Editing a minibinder against a DNA-binding helix-turn-helix protein

Target, a DNA-binding helix-turn-helix protein: MSDFRIKDEQLKELGDYLKKVRESKDYSYGQVAAYTNLNKKEIFMLENGQKKKPNPFYLKALSAFYKIDLSKLYKIIGYMDNEGEMSDEIEDYKIDDEMLNLLKLLDVKSQKNILNEMVEKIEYIKLKNGDYKEAEALIQKTKEKIDEL

Starting minibinder: SEEEDLAELFEALYRRIRAAGLPPKTARTLARKLVAFVAKILAPLAGESAVSDEEFERRVEEDERRVRRRRRGRHG

Computed backbone of the complex, before any changes:
């Protein structure tokens, strides 16, 4: 895999364009988040050039909502070249529709079990890597509450 | 590490997908895609917070006030 890095000027250009579009349509961050089911802080960070590797699904959802050209967004940051070929850097995102189609081969119970496993692993990684001291404090408070019973 | 945790996730998902009846190649493909999706969700949490939550909420509130002022001024 090549050493792919989006330049700060590209991130600023993308962000400025998205902000201009949102403001010209008189949308707040909260309104866009509500209509697209995207995270409000992520939209804010994207507009301010603070997402060093923008999530292409955010760009897809925003382009669909704003009714603007997705190819333009991808070309600004090099996710798509001038000939319309997608970068290898977003390969995992290319299979998003295929992932959903494969998930639909499973019954609903299996789909829920898979999604629960993913959520539990995400929460585990957050606890282990980010909030170890806070997790210890929560455990101690829980034990104290149990002893009061 | 995160890589070890994601490898464990892959194995757990693969087993569940296989138990649900999908053939090995399809199960590997789906498990790989799901793990990659999880990895992408986790990547933003790994250090791209450039503004405090308090400052973020303040800027969001100011933006909402801008929208309200614009709607009053447009009348349409």
């Amino acid at each position: 895999m090549s050493d792919f890095r989006i330049k700060d000027e590209q991130l600023k250009e993308l962000g400025d364009y998205l902000k201009k579009v949102r403001e010209s349509k008189d949308y707040s961050y909260g309104q866009v988040a509500a209509y697209t089911n995207l995270n409000k802080k992520e939209i804010f960070m994207l507009e301010n050039g603070q997402k060093k590797k923008p999530n292409p699904f955010y760009l897809k959802a925003l382009s669909a909502f704003y009714k603007i050209d997705l190819s333009k967004l991808y070309k600004i940051i090099g996710y798509m070249d001038n000939e319309g070929e997608m970068s290898d850097e977003i390969e995992d995102y290319k299979i998003d529709d295929e992932m959903l189609n494969l998930l639909k081969l499973l019954d609903v119970k299996s789909q829920k079990n898979i999604l629960n496993e993913m959520v539990e692993k995400i929460e585990y990684i957050k606890l282990k890597n980010g909030d170890y001291k806070e997790a210890e404090a929560l455990i101690q408070k829980t034990k104290e509450k149990i002893d009061e019973l | 590490s995160e890589e070890e945790d994601l490898a464990e996730l892959f194995e757990a998902l693969y087993r569940r997908i296989r138990a649900a009846g999908l053939p090995p190649k399809t199960a590997r493909t789906l498990a790989r895609k799901l793990v990659a999706f999880v990895a992408k969700i986790l990547a933003p949490l790994a250090g791209e917070s450039a503004v405090s939550d308090e400052e973020f909420e303040r800027r969001v509130e100011e933006d909402e006030r801008r929208v309200r002022r614009r709607r009053r001024g447009r009348h349409g």

The binder's first two helices began against a hydrophobic stretch of the target that included Met99, Leu102, Ile114, Met118 and Ile122, bordered by Glu98, Glu117, Lys121 and Lys128. Its third helix reached toward the target's N-terminal region. All structures and binding outcomes here were computed rather than measured, and may be mistaken. Each variant was built on the incumbent, the best design up to that point.

1. Computationally, the binder carrying R16Y and I17F bound far less favorably than the starting design. In helix 1, Arg16 had formed a salt bridge with target Glu117, and Ile17 had rested against target Leu106 and Ile114. The variant could not be placed reliably, so neither aromatic ring could be singled out.

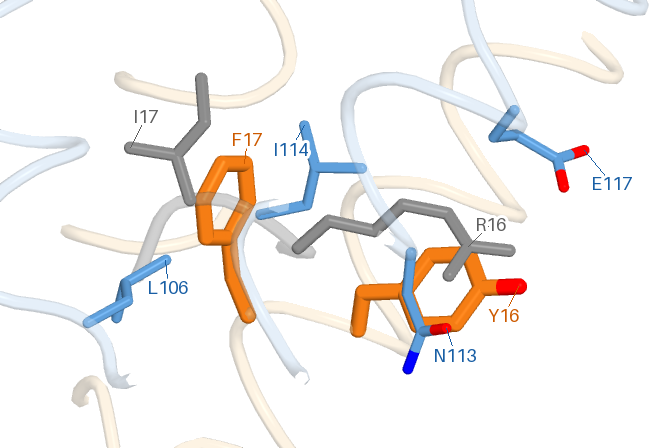
R16Y and I17F, with old side chains gray and new ones orange, beside target Leu106, Asn113, Ile114 and Glu117 in blue. Here and below, any dashes link polar atoms that lie close in one sampled model; the text goes by what most predictions agree on, which may be fewer bonds.

2. With R16K and P44I, the predicted grip was tighter, and both edits were carried forward. Lys16 traded the salt bridge for a hydrogen bond to target Asn113. Pro44 had only grazed the target, whereas Ile44 met its Tyr93. Removing a proline may also have steadied helix 2, though neither edit was tested alone.

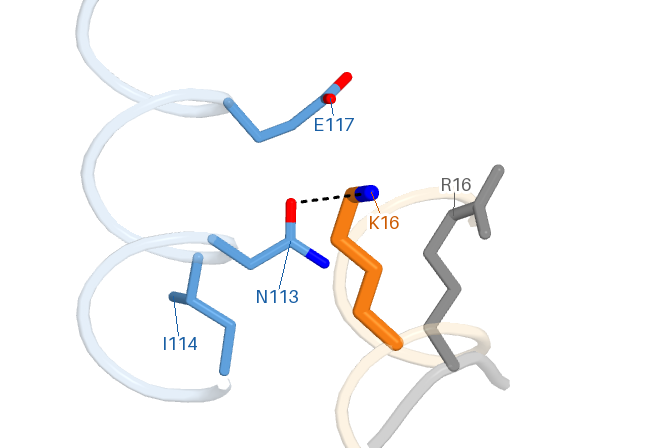
R16K near target Asn113, Ile114 and Glu117, with the old binder overlaid on the new pose.

3. As for L30I with R59Y, it was predicted to bind worse than the incumbent. Leu30 had reached target Met99, Leu102 and Leu103; isoleucine, which branches closer to the backbone, kept only Leu102. Tyr59 stayed against target Phe44 but lacked arginine's hydrogen bond to target Asn48. Either loss could have mattered.

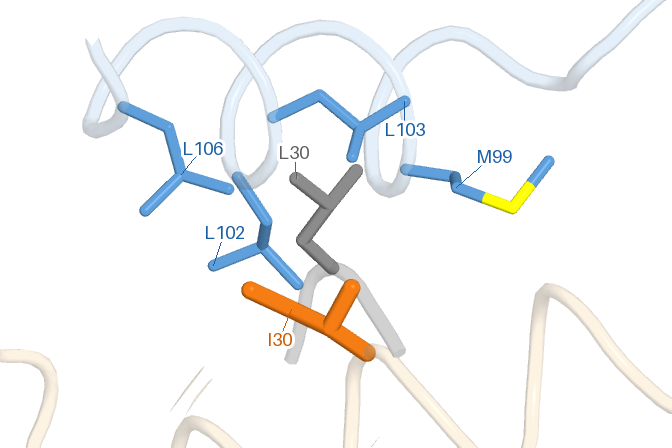
L30I beside target Met99, Leu102, Leu103 and Leu106.

4. For K16Y with K40R, computed affinity was lower than the incumbent's. Tyr16 still lay against target Asn113 and Glu117 but lost the hydrogen bond to Asn113. In helix 2, Arg40 gained hydrogen bonds to the target backbone at Asp92 and Lys94, apparently without enough benefit to carry the pair.

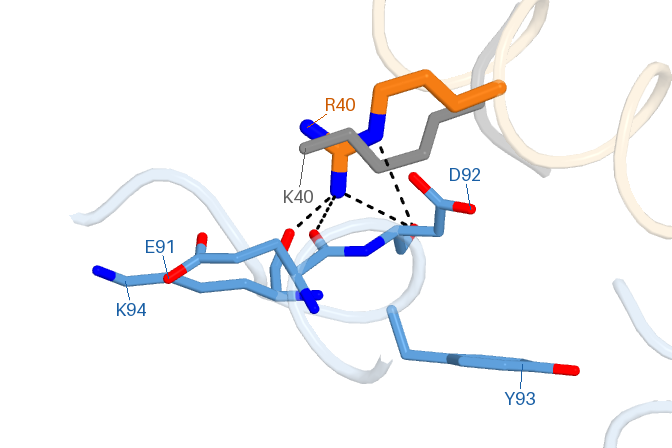
K40R beside target Glu91, Asp92, Tyr93 and Lys94.

5. The consequence of S49P, A50P and D63I was improved predicted binding, and all three were kept. The pose shifted, and two previously uninvolved loop positions engaged: Pro49 with target Lys53, Pro50 with target Asp92 and Tyr93. In helix 3, Ile63 gave up aspartate's bonds to target Arg22 and Tyr29, but also its unfavorable approach to target Glu23. A stiffer loop may have helped, though the contributions could not be separated.

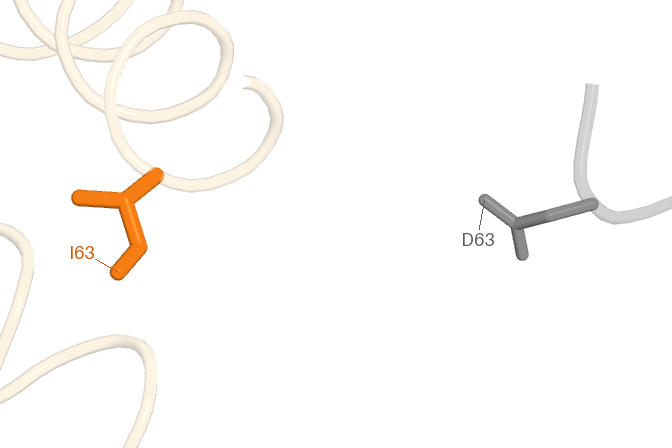
D63I, with the old binder overlaid on the new pose and no target residue near enough to draw.

6. In the model, the binder carrying L30I, K33R and S52L compared very unfavorably with the incumbent. Ile30 again lost target Leu103. Lys33 had bridged target Asp96 and Glu98, whereas arginine paired only with Asp96, and Leu52 in the loop scarcely reached the target. The damage plausibly lay along helix 2.

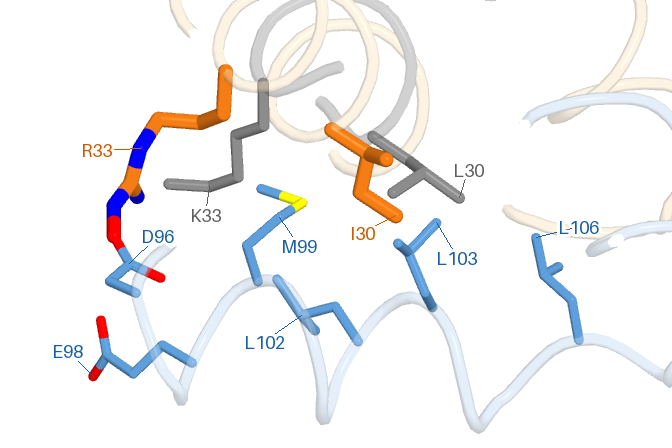
K33R and L30I beside target Asp96, Glu98, Met99, Leu102, Leu103 and Leu106.

7. With E8P, A12V and L34Y, the modelled grip was far looser, and no dependable pose emerged. Glu8 had paired with target Lys121, Ala12 had touched target Glu117, and Leu34 had sat against target Met99 and Met118. Proline could have disrupted helix 1, or either larger side chain could have crowded the interface.

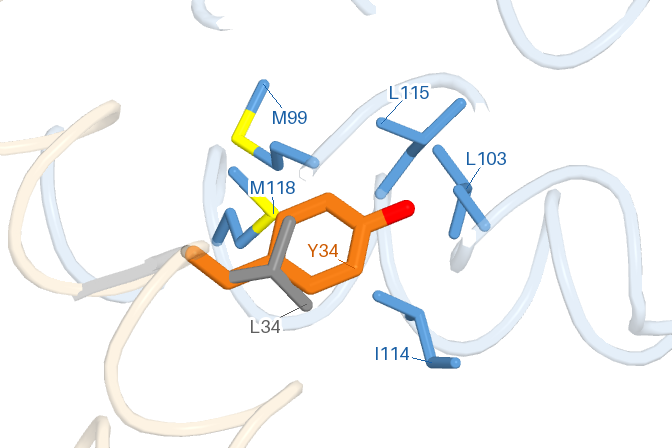
L34Y, overlaid on the earlier pose, near target Met99, Leu103, Ile114, Leu115 and Met118.

8. As for A36Q with F37L, it was predicted to bind about as well as the incumbent and was not kept. Position 36 made no lasting target contact either way. Leu37 preserved phenylalanine's contacts with target Met99 and Met118, suggesting that the aromatic ring was dispensable.

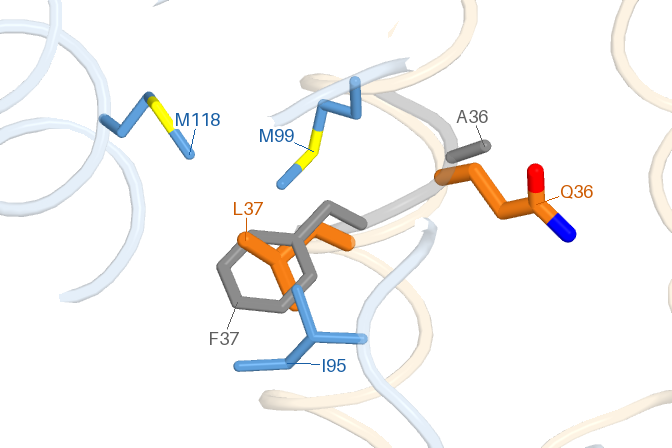
F37L and A36Q with target Ile95, Met99 and Met118.

9. For L13V with F37L, computed affinity was similar, and the incumbent stayed. Val13 kept target Ile114 but lost Glu117 and Met118, while Leu37 touched only target Met99. Binder Leu9 picked up target Met118, perhaps compensating for the smaller side chains.

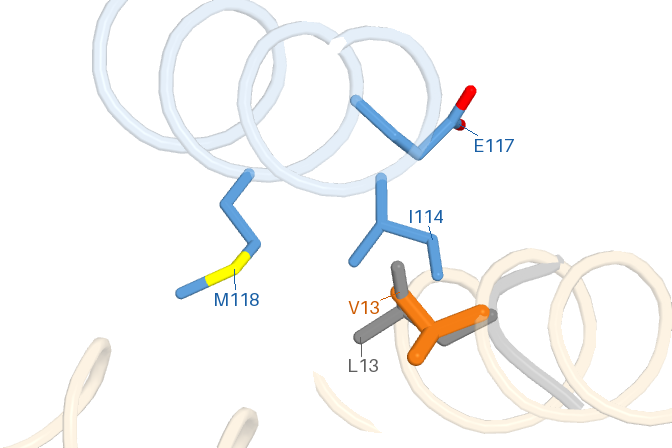
L13V beside target Ile114, Glu117 and Met118.

10. The consequence of L9P and L13W was much worse predicted binding, with no trustworthy placement. Together the leucines had covered target Ile114, Glu117, Met118 and Lys121. Proline, lacking a backbone amide hydrogen, probably weakened helix 1, and tryptophan may have been too large.

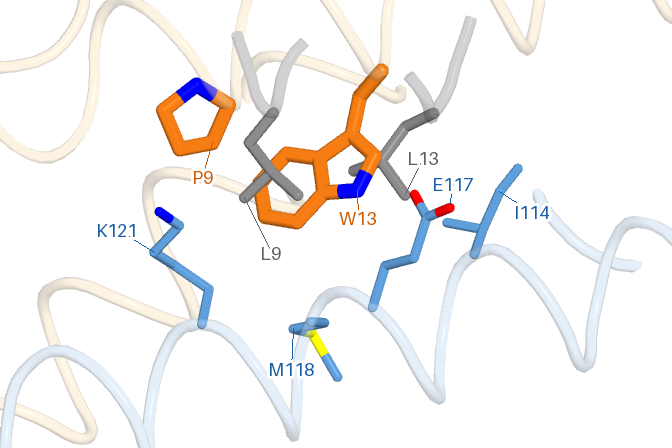
L13W and L9P with target Ile114, Glu117, Met118 and Lys121.

11. Computationally, the binder carrying L13V and L45F bound less favorably than the incumbent. Val13 again lost target Met118, and position 45, late in helix 2, moved from target Ala135 to Leu138. Valine had been tolerated alongside F37L, so phenylalanine was the likelier cause, though this remained an inference.

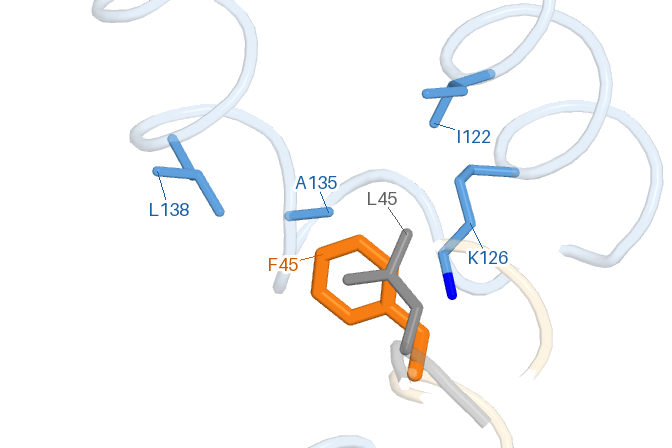
L45F among target Ile122, Lys126, Ala135 and Leu138.

12. With A12P, F37I and L45M, the expected grip was far looser. The pose shifted, Ile37 exchanged target Met99 for Leu100, and Met45 added target Ile122 and Lys126. Meanwhile binder Leu22 and Leu30 lost target Leu105 and Leu102, respectively. Pro12 still touched target Glu117 but may have distorted helix 1.

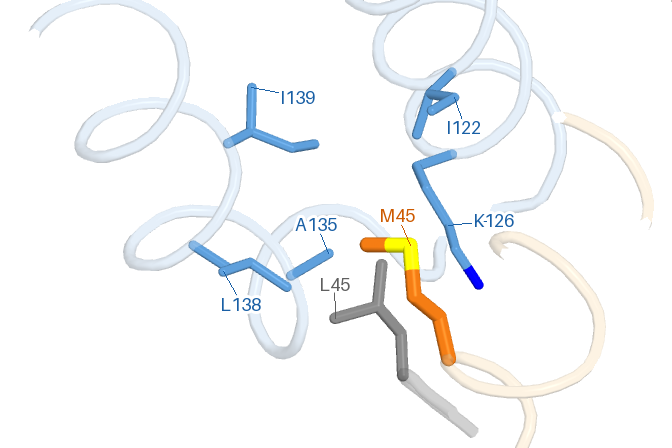
L45M near target Ile122, Lys126, Ala135, Leu138 and Ile139, with the old binder overlaid on the new pose.

13. As for K33P with K40I, it was predicted to bind far worse and could not be positioned with confidence. The edits removed Lys33's salt bridges to target Asp96 and Glu98 and Lys40's hydrogen bond to the backbone of target Asp92. Losing positive charge beside this acidic loop was probably costly, as was putting proline within helix 2.

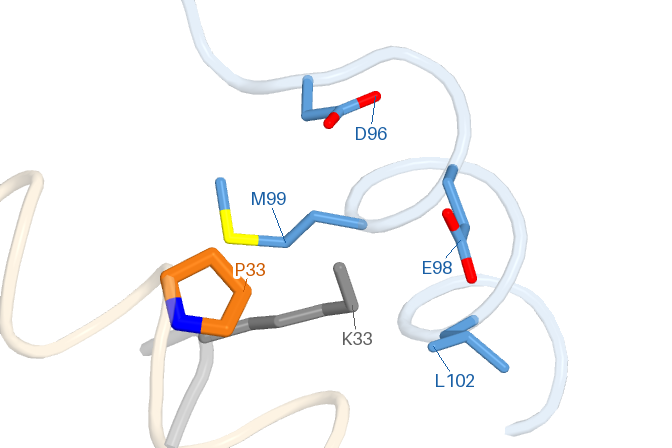
K33P with target Asp96, Glu98, Met99 and Leu102.

14. For D5S, I44W and D53N together, modelled affinity was lower than the incumbent's. Ser5 lost the salt bridge to target Lys128 and the contact with Tyr124. Trp44 met the same target residues as isoleucine, Phe57 and Tyr93. Asn53 relieved a repulsion from target Asp92 and bonded to the backbone of target Lys94, which apparently did not compensate.

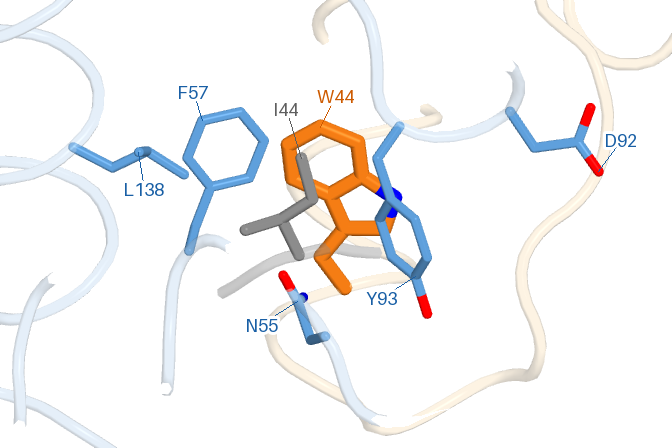
I44W among target Asn55, Phe57, Asp92, Tyr93 and Leu138.

15. The consequence of D5E and A46L was a large drop in predicted binding. The longer Glu5 switched its salt bridge from target Lys128 to Lys121, already the partner of binder Glu8. Ala46 had just brushed target Lys126, whereas leucine met the target's polar Asn129. These modest changes did not explain the size of the drop.

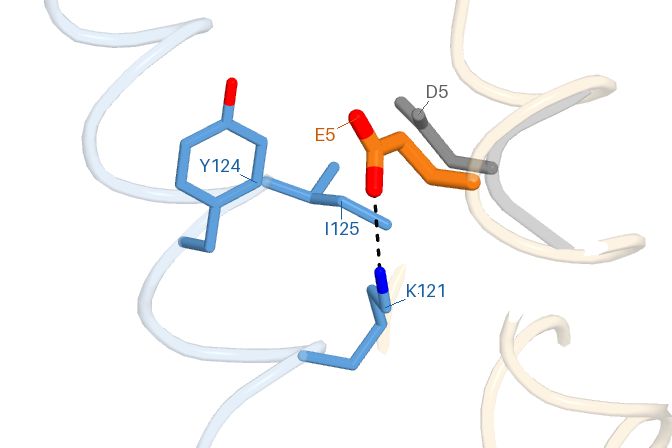
D5E near target Lys121, Tyr124 and Ile125, with the old binder overlaid on the new pose.

16. In the model, the binder carrying F10Y and K33P bound far less favorably than the incumbent. Neither ring at position 10 engaged the target steadily. Pro33 lost both salt bridges, and binder Leu22 and Leu30 slipped off target Leu105 and Leu103, respectively. This again pointed to the proline, without excluding an effect of Tyr10 on the fold.

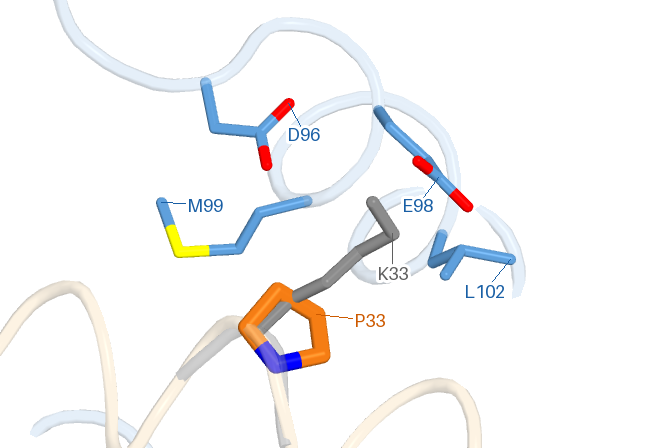
K33P beside target Asp96, Glu98, Met99 and Leu102.

The best design was variant 5, which carried R16K, P44I, S49P, A50P and D63I and was predicted to bind far better than the start, with a confidently modelled interface.

Final sequence: SEEEDLAELFEALYRKIRAAGLPPKTARTLARKLVAFVAKILAILAGEPPVSDEEFERRVEEIERRVRRRRRGRHG

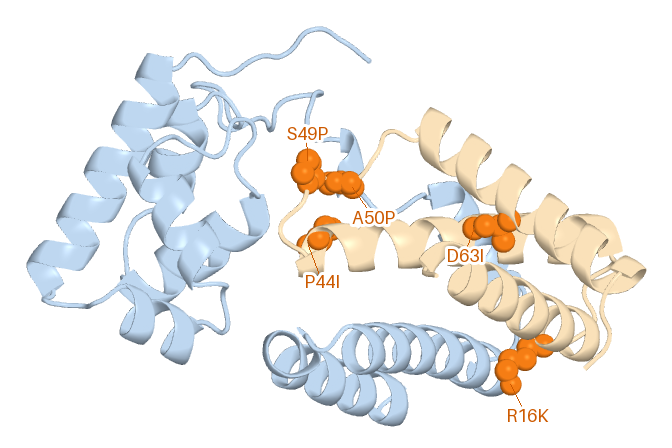
The final complex, with the target pale blue, the binder pale orange and side chains that differ from the start as orange spheres.

The predictions favored two intact helices presenting a hydrophobic face. Binder Leu13, Ile17, Leu30, Leu34, Phe37, Val38, Ile41 and Leu42 covered the target's nonpolar surface from Met99 to Ile125. Leucine appeared preferable to isoleucine at binder position 30, while valine at 13 and leucine at 37 were tolerated. Alongside that face, the favored design set Ile44 and a Pro49–Pro50 loop against the target's Lys53, Phe57 and Tyr93, and Leu45 against its Ala135.

At the rim, the predictions favored complementary charges of suitable reach: binder Asp5 for target Lys128, Glu8 for target Lys121, Lys16 for target Asn113 and Glu117, and Lys33 for target Asp96 and Glu98. Even the charge-preserving D5E and K33R occurred in variants with much weaker predicted binding. The models argued against introducing proline into either interface helix, and against larger aromatics at binder positions 13, 16, 17, 34, 44 and 45, although every edit came with others and each individual preference remained an inference.